# Shaping a nanobody against a bacterial FeoA-like protein

The target was a bacterial protein containing a FeoA-like domain, a fold associated with ferrous iron transport.

Target sequence: MQMTMDELTVGQKGAVKAINAPKQLKRRLMDMGFTKGVGVEVVKMAPMGDPMEVSLRGYHLCLRKAEARAIELR

Starting nanobody sequence: QLQLVESGGGLVQAGGSMRLSCAASGSISGDISGWHRQAPGKQRELVAAISSRGTYYDDSVKGRFTISRDNTKNTVYLQMNSLKVEDTAVYYCARLDGDVSGNSYWGQGTQVTVSS

In silico complex, binder last:
């Protein structure tokens, strides 16, 4: 079963396996720290379920569900 | 008009030290400041980051490099010690606002060359 980051809920953790996105979005996600093996955790969800706030590499980022869907987890 | 300007790069012998500075001007905002580097023929990689939540270092530089910032000067620093030839690269500073779909700002880069 392949899991993507948009499937995690608050408090759940994962590790990045791959980024499955068009070149421009893939580059942006990697520049922001989503690289193979990095640990990620969902720390907050907006009331509407989008965007989500995640922690990686000691800082927090906000993601849309569509962006999170591109991030495949181990 | 550049809003992030790196300085402090140059030539240094292996084992030496160097400090990079990244000055922001105007209304650049964002909680996350980062240093990236790009060696010839390689992809740009994140080296260190600092935010209100703490610091991050790539394993290849942990223990040798220290990121810090001075909010009164709107300046971010990268202290590089025990430099190795493999640290040779163009170093870019970046400012991120924490939203993946938001703005990011990048400097022009400063060359760091470590000779053996």
């Amino acid at each position: 079963m392949q899991m993507t980051m948009d499937e995690l809920t608050v408090g759940q953790k994962g590790a990045v396996k791959a980024i499955n996105a068009p070149k421009q979005l893939k580059r942006r996600l990697m520049d922001m720290g989503f690289t193979k093996g990095v640990g990620v955790e969902v720390v907050k969800m907006a009331p509407m379920g989008d965007p989500m706030e995640v922690s990686l590499r000691g800082y927090h980022l906000c993601l849309r569900k569509a962006e999170a869907r591109a991030i495949e987890l181990r | 008009q550049l809003q992030l300007v790196e300085s402090g790069g140059g030539l240094v012998q292996a084992g030496g030290s160097m400090r990079l500075s990244c000055a922001a001007s105007g209304s650049i905002s964002g909680d996350i400041s980062g240093w990236h580097r790009q060696a010839p023929g390689k992809q740009r990689e994140l080296v260190a980051a600092i935010s209100s939540r703490g610091t991050y270092y790539d394993d290849s530089v942990k223990g040798r490099f220290t990121i810090s910032r001075d909010n009164t000067k709107n300046t971010v620093y990268l202290q590089m010690n025990s430099l190795k030839v493999e640290d040779t690269a163009v170093y870019y500073c970046a400012r991120l606002d924490g939203d993946v779909s938001g703005n990011s700002y990048w400097g022009q880069g400063t060359q760091v060359t470590v000779s053996s």

The site combined a helix carrying target R28, D31 and M32, a loop at R57 and G58, and a strand from Y59 to L63, with E67 nearby. The binder, a 116-residue nanobody, met it with its three CDR loops and part of its framework. Numbering is sequential along each chain and follows no antibody scheme.

Nothing here was measured: all structures and effects on binding were computed predictions. At each step, a script mutated the best design so far.

## CDR2 and CDR3 along the target strand

Step 1 made Y56N in CDR2, where the tyrosine lay against target R57 and hydrogen-bonded to it. The variant's predicted affinity came out ahead of the starting design's, and Y56N was carried forward. The asparagine still rested on R57, without the hydrogen bond in this model, while binder S104 gained one to target R28. A smaller polar residue may have let the nanobody settle more comfortably.

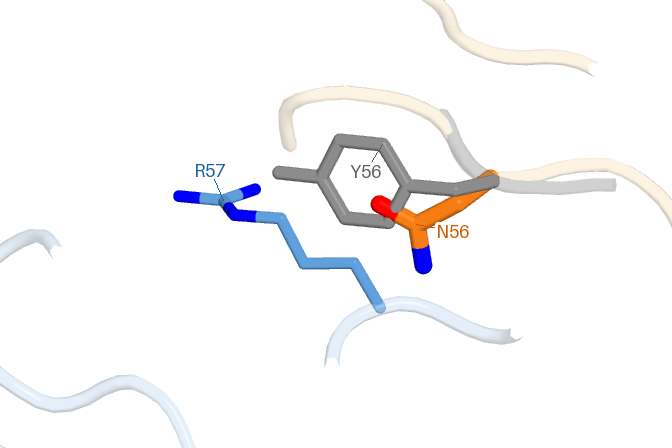
Y56N beside target R57, with the old side chain in gray, the new one in orange and the target in blue. Each close-up shows one of several predicted models, with close polar atoms joined by dashes; the text counts only contacts that most of the models share.

Step 2 made N103D in CDR3, at an asparagine that only grazed target R28. With N103D, the binder was expected to bind far less tightly than the best design so far. The variant could not be placed reliably on the target, so no contacts explained the loss. An acid near an arginine might look attractive, but proximity does not guarantee a salt bridge.

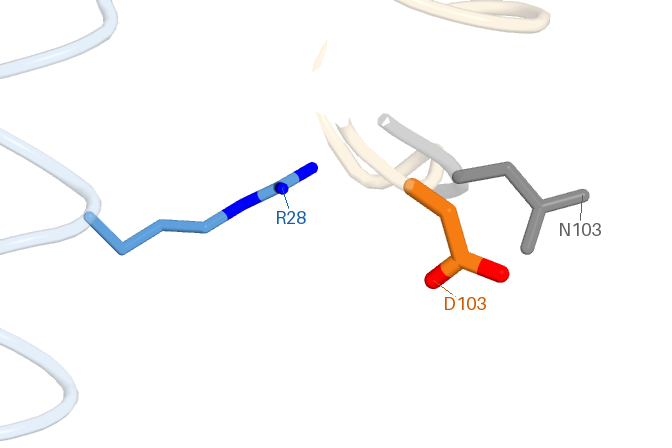
N103D laid onto the earlier design's pose, with target R28.

Step 3 made G98I in CDR3, where the glycine formed a backbone-to-backbone hydrogen bond with target C62. The variant was predicted to bind far less tightly than the best design so far. No dependable pose emerged. Backbone pairing brings two chains close together, and a branched side chain probably had no room there.

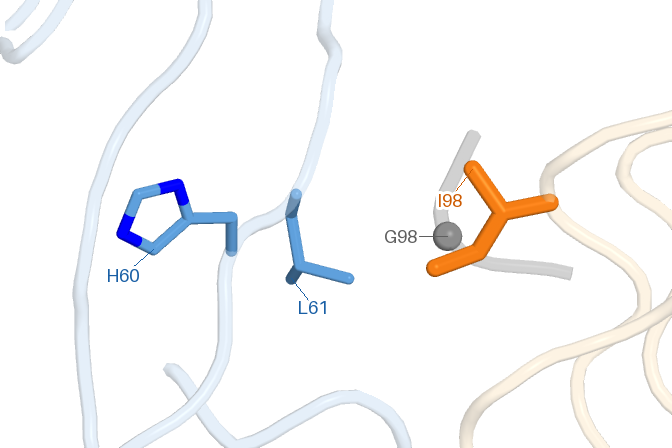
G98I overlaid on the earlier design's pose, with target H60 and L61.

Step 4 made D99S next door, where the aspartate brushed target R28, M32, C62 and R64. The mutation left predicted binding about where it was and was not kept. The serine made a hydrogen bond to R28 involving the backbone. Despite the two nearby arginines, the negative charge apparently contributed little.

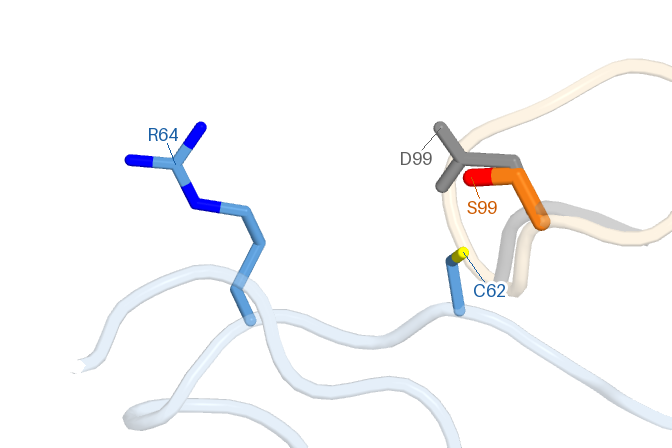
D99S with target C62 and R64.

Step 5 made S51D in CDR2, at a serine in faint contact with target G58 and Y59. Set against the best design so far, the variant's computed affinity came out behind. Its placement was uncertain, but one possible cost was stripping water from a carboxylate without giving it a positive partner.

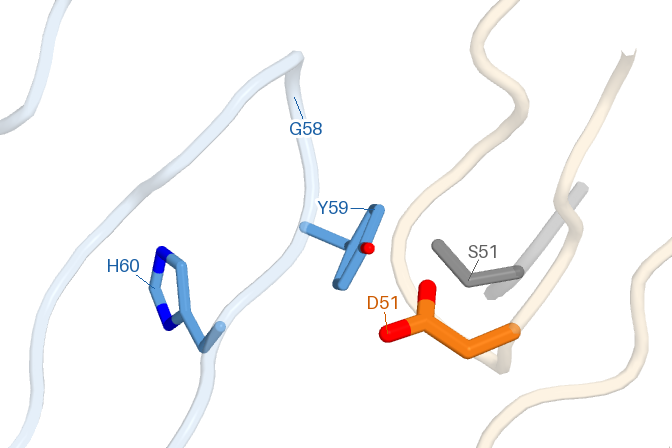
S51D with target G58, Y59 and H60.

Step 6 made G98L, again replacing the glycine paired with the backbone of target C62. With G98L, the binder was expected to bind much less tightly, and no convincing pose was found. Leucine branches farther from the backbone than isoleucine, yet both fared badly. This suggested that the position needed the small size or the backbone freedom of glycine.

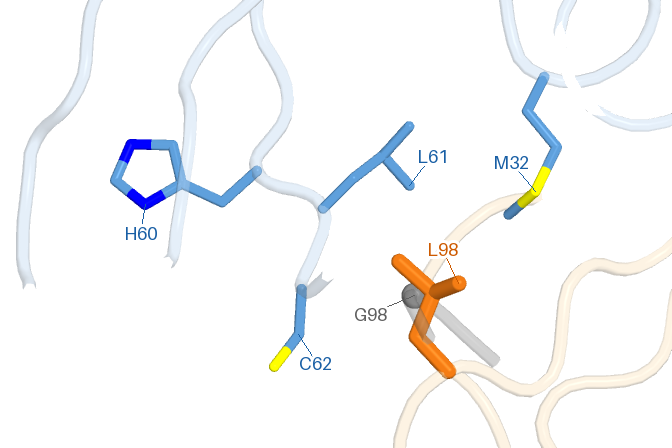
G98L laid onto the earlier design's pose, with target M32, H60, L61 and C62.

## The loops around target R28 and M32

Step 7 combined D31Y+D99S+N103D. Binder D31, in CDR1, had no persistent target contact, D99 skimmed target R28, M32, C62 and R64, and N103 grazed R28. The variant was predicted to bind more tightly than the best design so far, and all three mutations joined Y56N.

Neither Y31 nor D103 held a steady contact, and S99 only brushed target M32 and C62. Framework H36 gained a hydrogen bond to the backbone of target D31, while binder S104 lost its bond to R28. These contacts did not clearly explain the gain, and no single mutation could take the credit. N103D had been very damaging alone, so its effect seemed to depend on its company.

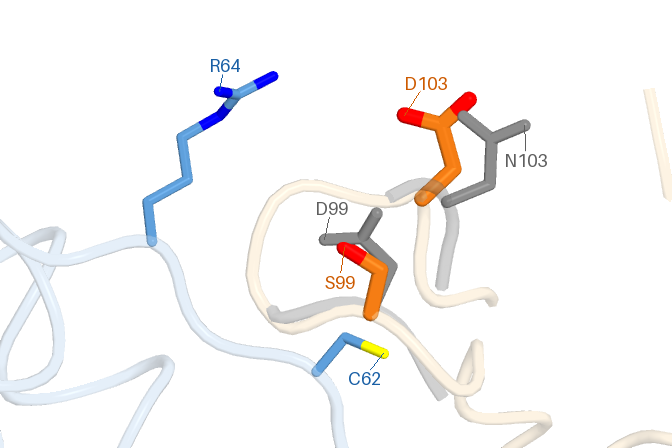
D99S and N103D with target C62 and R64.

Step 8 made V100Y in CDR3. The valine nestled among target L29, M32, L63 and E67, and its backbone paired with that of C62. The mutation was worth a look because it sharply impaired predicted binding. The variant had no reliable pose. This largely hydrophobic pocket probably could not accommodate a large ring tipped with a hydroxyl.

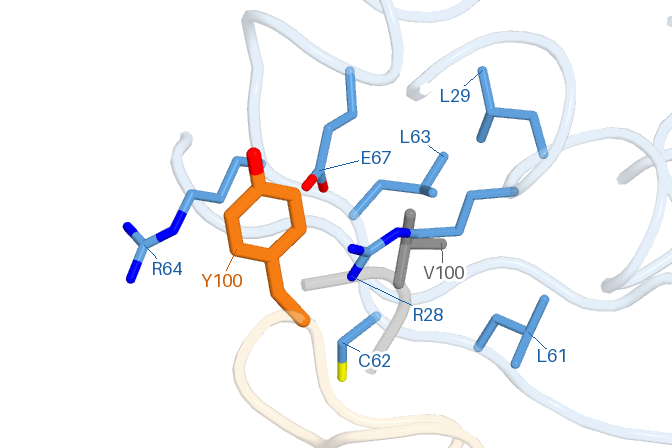
V100Y overlaid on the earlier design's pose, with target R28, L29, L61, C62, L63, R64 and E67.

Step 9 combined S51V+S99Q+S101H. All three serines made only glancing contacts: S51 with target G58 and Y59, S99 with M32 and C62, and S101 with R28 and E67. The variant's predicted affinity fell far behind that of the best design so far.

V51 pressed on Y59, while Q99 and H101 stayed peripheral. Binder N56 gained a hydrogen bond to the backbone of target R57, but binder R53 lost both its packing and its hydrogen bond with target H60. That loss may have mattered, though it could not be traced to one mutation.

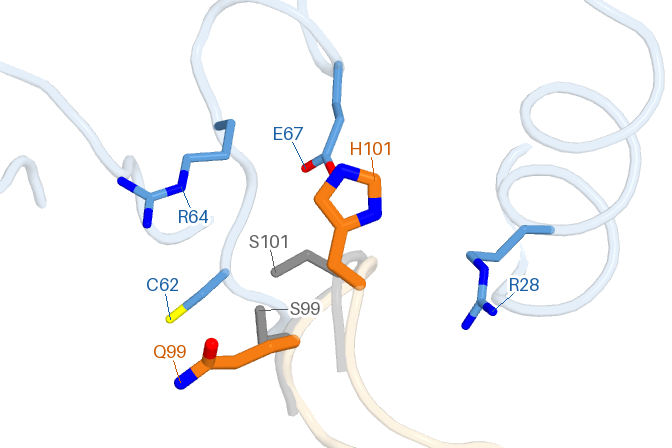
S101H and S99Q with target R28, C62, R64 and E67.

Step 10 made D97S in CDR3, where the aspartate lightly touched target M32 and L61. With D97S, the binder was expected to bind more tightly, and the mutation was carried forward. The serine's own contacts were just as light. Binder R53 now lay against target G58 and binder S99 against C62, while binder L96 eased off M32. Removing a charge beside two hydrophobic residues plausibly made the loop easier to bury.

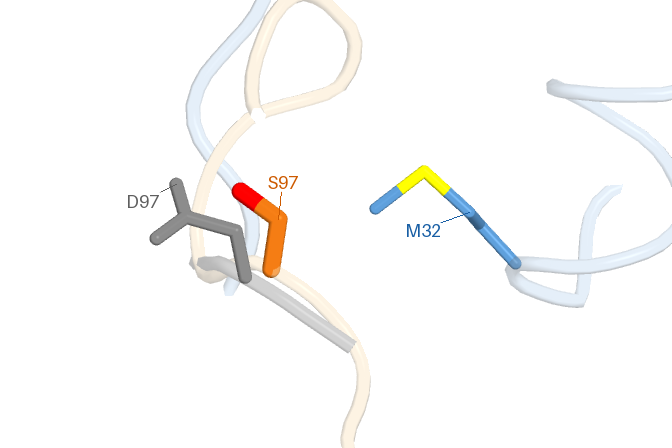
D97S with target M32.

Step 11 made S97Y, replacing that new serine at the fringe of target M32 and L61. The variant was predicted to bind far less tightly than the best design so far. The tyrosine gained no firmer contact. Binder L96 returned to M32, but V100 lost its packing there and S99 drew away from C62. The ring probably displaced the loop, at a position that seemed to suit a small, neutral residue.

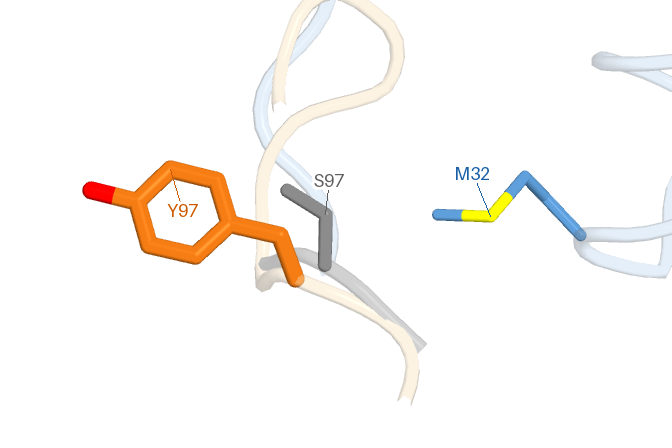
S97Y with target M32.

Step 12 made V100F. The valine by then touched target R28, L29, M32, L63 and E67 and retained its backbone bond with C62. This mutation was instructive because it weakened predicted binding.

The phenylalanine kept those contacts, reached target L25 and L61, and added a backbone hydrogen bond with R28. Binder L96 regained M32, but R53 lost its packing on G58, as did S99 on C62. Wider contact at one position may have come at the expense of the overall fit. As with tyrosine, a ring seemed too large, though the penalty was milder.

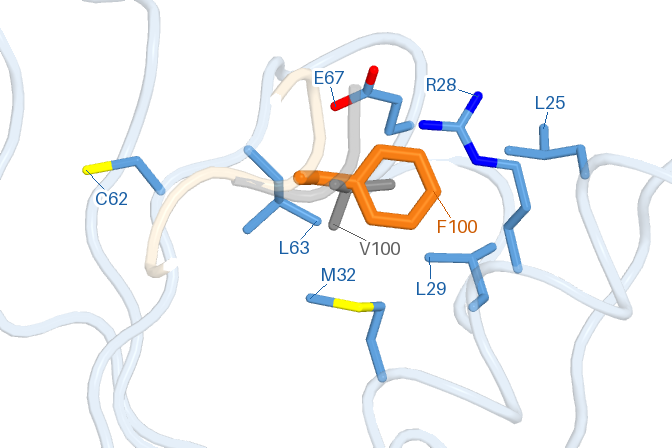
V100F with target L25, R28, L29, M32, C62, L63 and E67.

## The surface from target R57 to C62

Step 13 made I32V in CDR1, where the isoleucine leaned on target Y59. The variant's computed affinity came out about even with the best design so far, and the isoleucine stayed. Valine also reached Y59, suggesting that the extra carbon was dispensable.

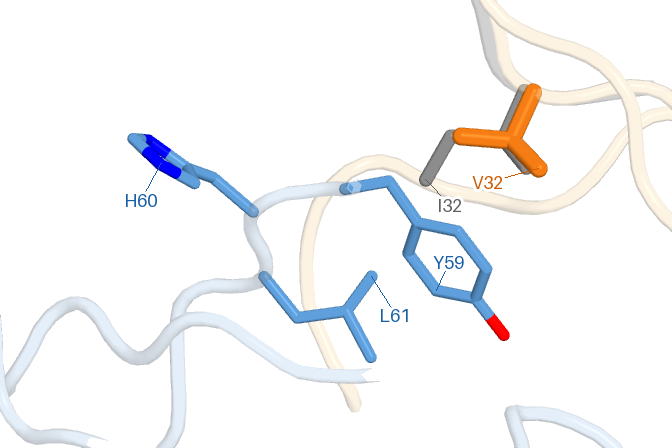
I32V with target Y59, H60 and L61.

Step 14 made N56L in CDR2. In the best design so far, this asparagine both rested on target R57 and hydrogen-bonded to it. With N56L, the binder was expected to bind far less tightly.

The leucine contacted target G33 and Y59 instead, and binder S51 also settled on Y59. Target R57 lost its contact with framework L46 and lay near the like charge of binder K62. In CDR3, S99 lost its packing on target C62, and V100 on L29. Both asparagine and tyrosine could offer R57 a polar group, and without one the interface apparently shifted.

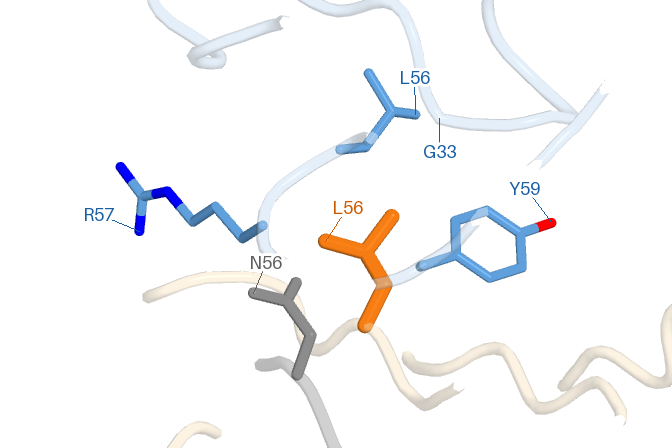
Binder mutation N56L with target G33, L56, R57 and Y59.

Step 15 made S99R in CDR3, where the serine lay against target C62. The variant was predicted to bind about as well as the best design so far and was not adopted. The arginine only skimmed target M32 and C62. Since swapping aspartate for serine had also changed little, this side chain probably faced mostly into solvent.

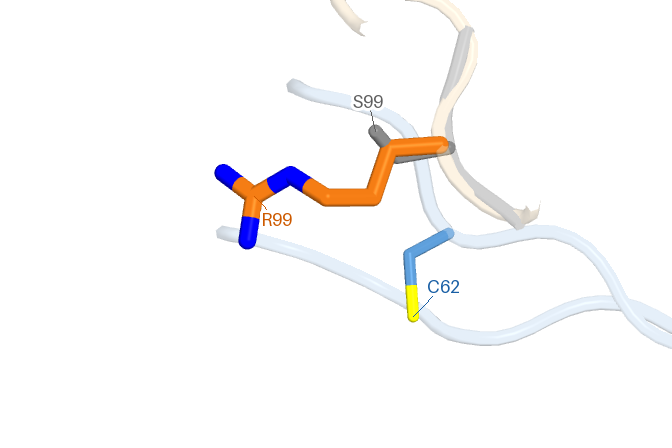
S99R with target C62.

Step 16 combined A49W+R53T+L96R. In CDR2, A49 touched target Y59, while R53 lay on G58 and H60 and hydrogen-bonded to H60. In CDR3, L96 grazed target D31, M32 and Y59. The combination deserved attention because it severely impaired predicted binding.

W49 contacted M32 and Y59, R96 lay on M32, and T53 bonded to the backbone of G58 but left H60. Binder H36 traded its hydrogen bond with target D31 for packing, N56 lost its bond to R57, and S99 came away from C62. Crowding by tryptophan, the loss of H60 or a charge beside M32 could each have contributed.

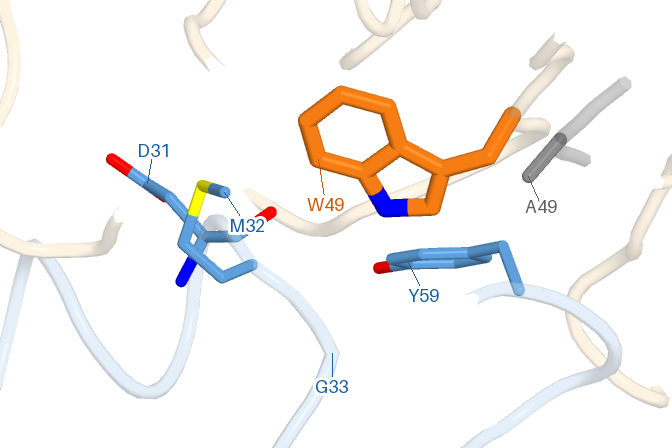
A49W with target D31, M32, G33 and Y59.

Step 17 combined S51N+R53P+S101Q. Binder S51 brushed target G58 and Y59, R53 held G58 and H60, and S101 just reached R28 and E67. Set against the best design so far, the variant's predicted affinity came out far behind.

N51 rested on Y59 and Q101 hydrogen-bonded to E67, but P53 had no lasting contact. Target C62 lost both its packing with S99 and its backbone bond with V100. The new contacts seemed unable to offset these losses along the strand, although the three mutations' effects could not be separated.

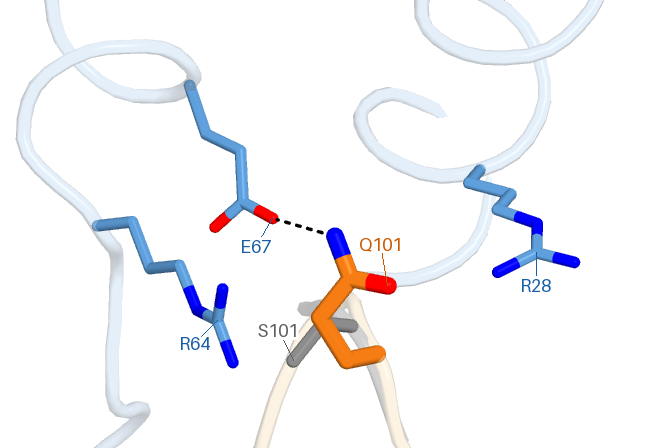
S101Q with target R28, R64 and E67.

## The interface as a whole

The best design overall came from step 10 and carried D31Y+Y56N+D97S+D99S+N103D. It was predicted to bind far better than the starting nanobody, with a confidently modelled interface.

Final sequence: QLQLVESGGGLVQAGGSMRLSCAASGSISGYISGWHRQAPGKQRELVAAISSRGTNYDDSVKGRFTISRDNTKNTVYLQMNSLKVEDTAVYYCARLSGSVSGDSYWGQGTQVTVSS

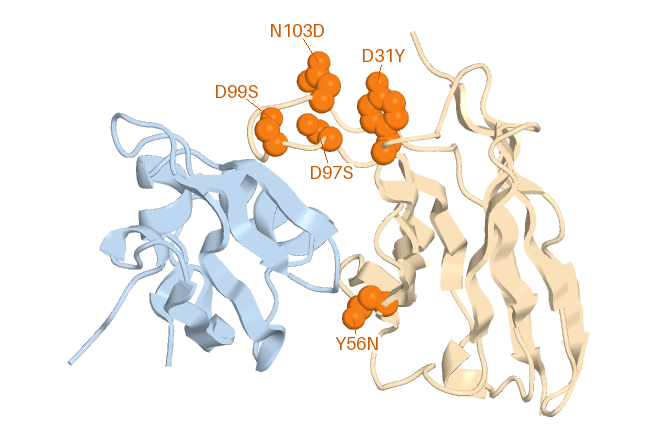
The final complex, with the target in pale blue, the binder in pale orange and side chains that differ from the start as orange spheres.

The predictions favored a compact CDR3 that paired its backbone with target C62 through G98 and V100. They preferred glycine at binder position 98, valine at 100 for the pocket lined by target L29, M32 and L63, and a small neutral residue at 97. Position 99 tolerated either charge.

In CDR2, they favored a small polar residue at 56, beside target R57. Keeping S51 and the contact between binder R53 and target H60 also looked prudent, though R53 was only ever changed alongside other residues. Binder A49 and an isoleucine or valine at 32 supplied modest hydrophobic surfaces for target Y59. The framework, which was never mutated, held target D31 through H36, W106 and a salt bridge from R44, and touched target R57 through L46.

The predictions disfavored bulk at binder positions 97 and 98, aromatic rings at 100, leucine at 56, aspartate at 51, and N103D without its companion mutations. Overall, they rewarded side chains that let the loops sit close to the target more than larger ones that added contacts of their own.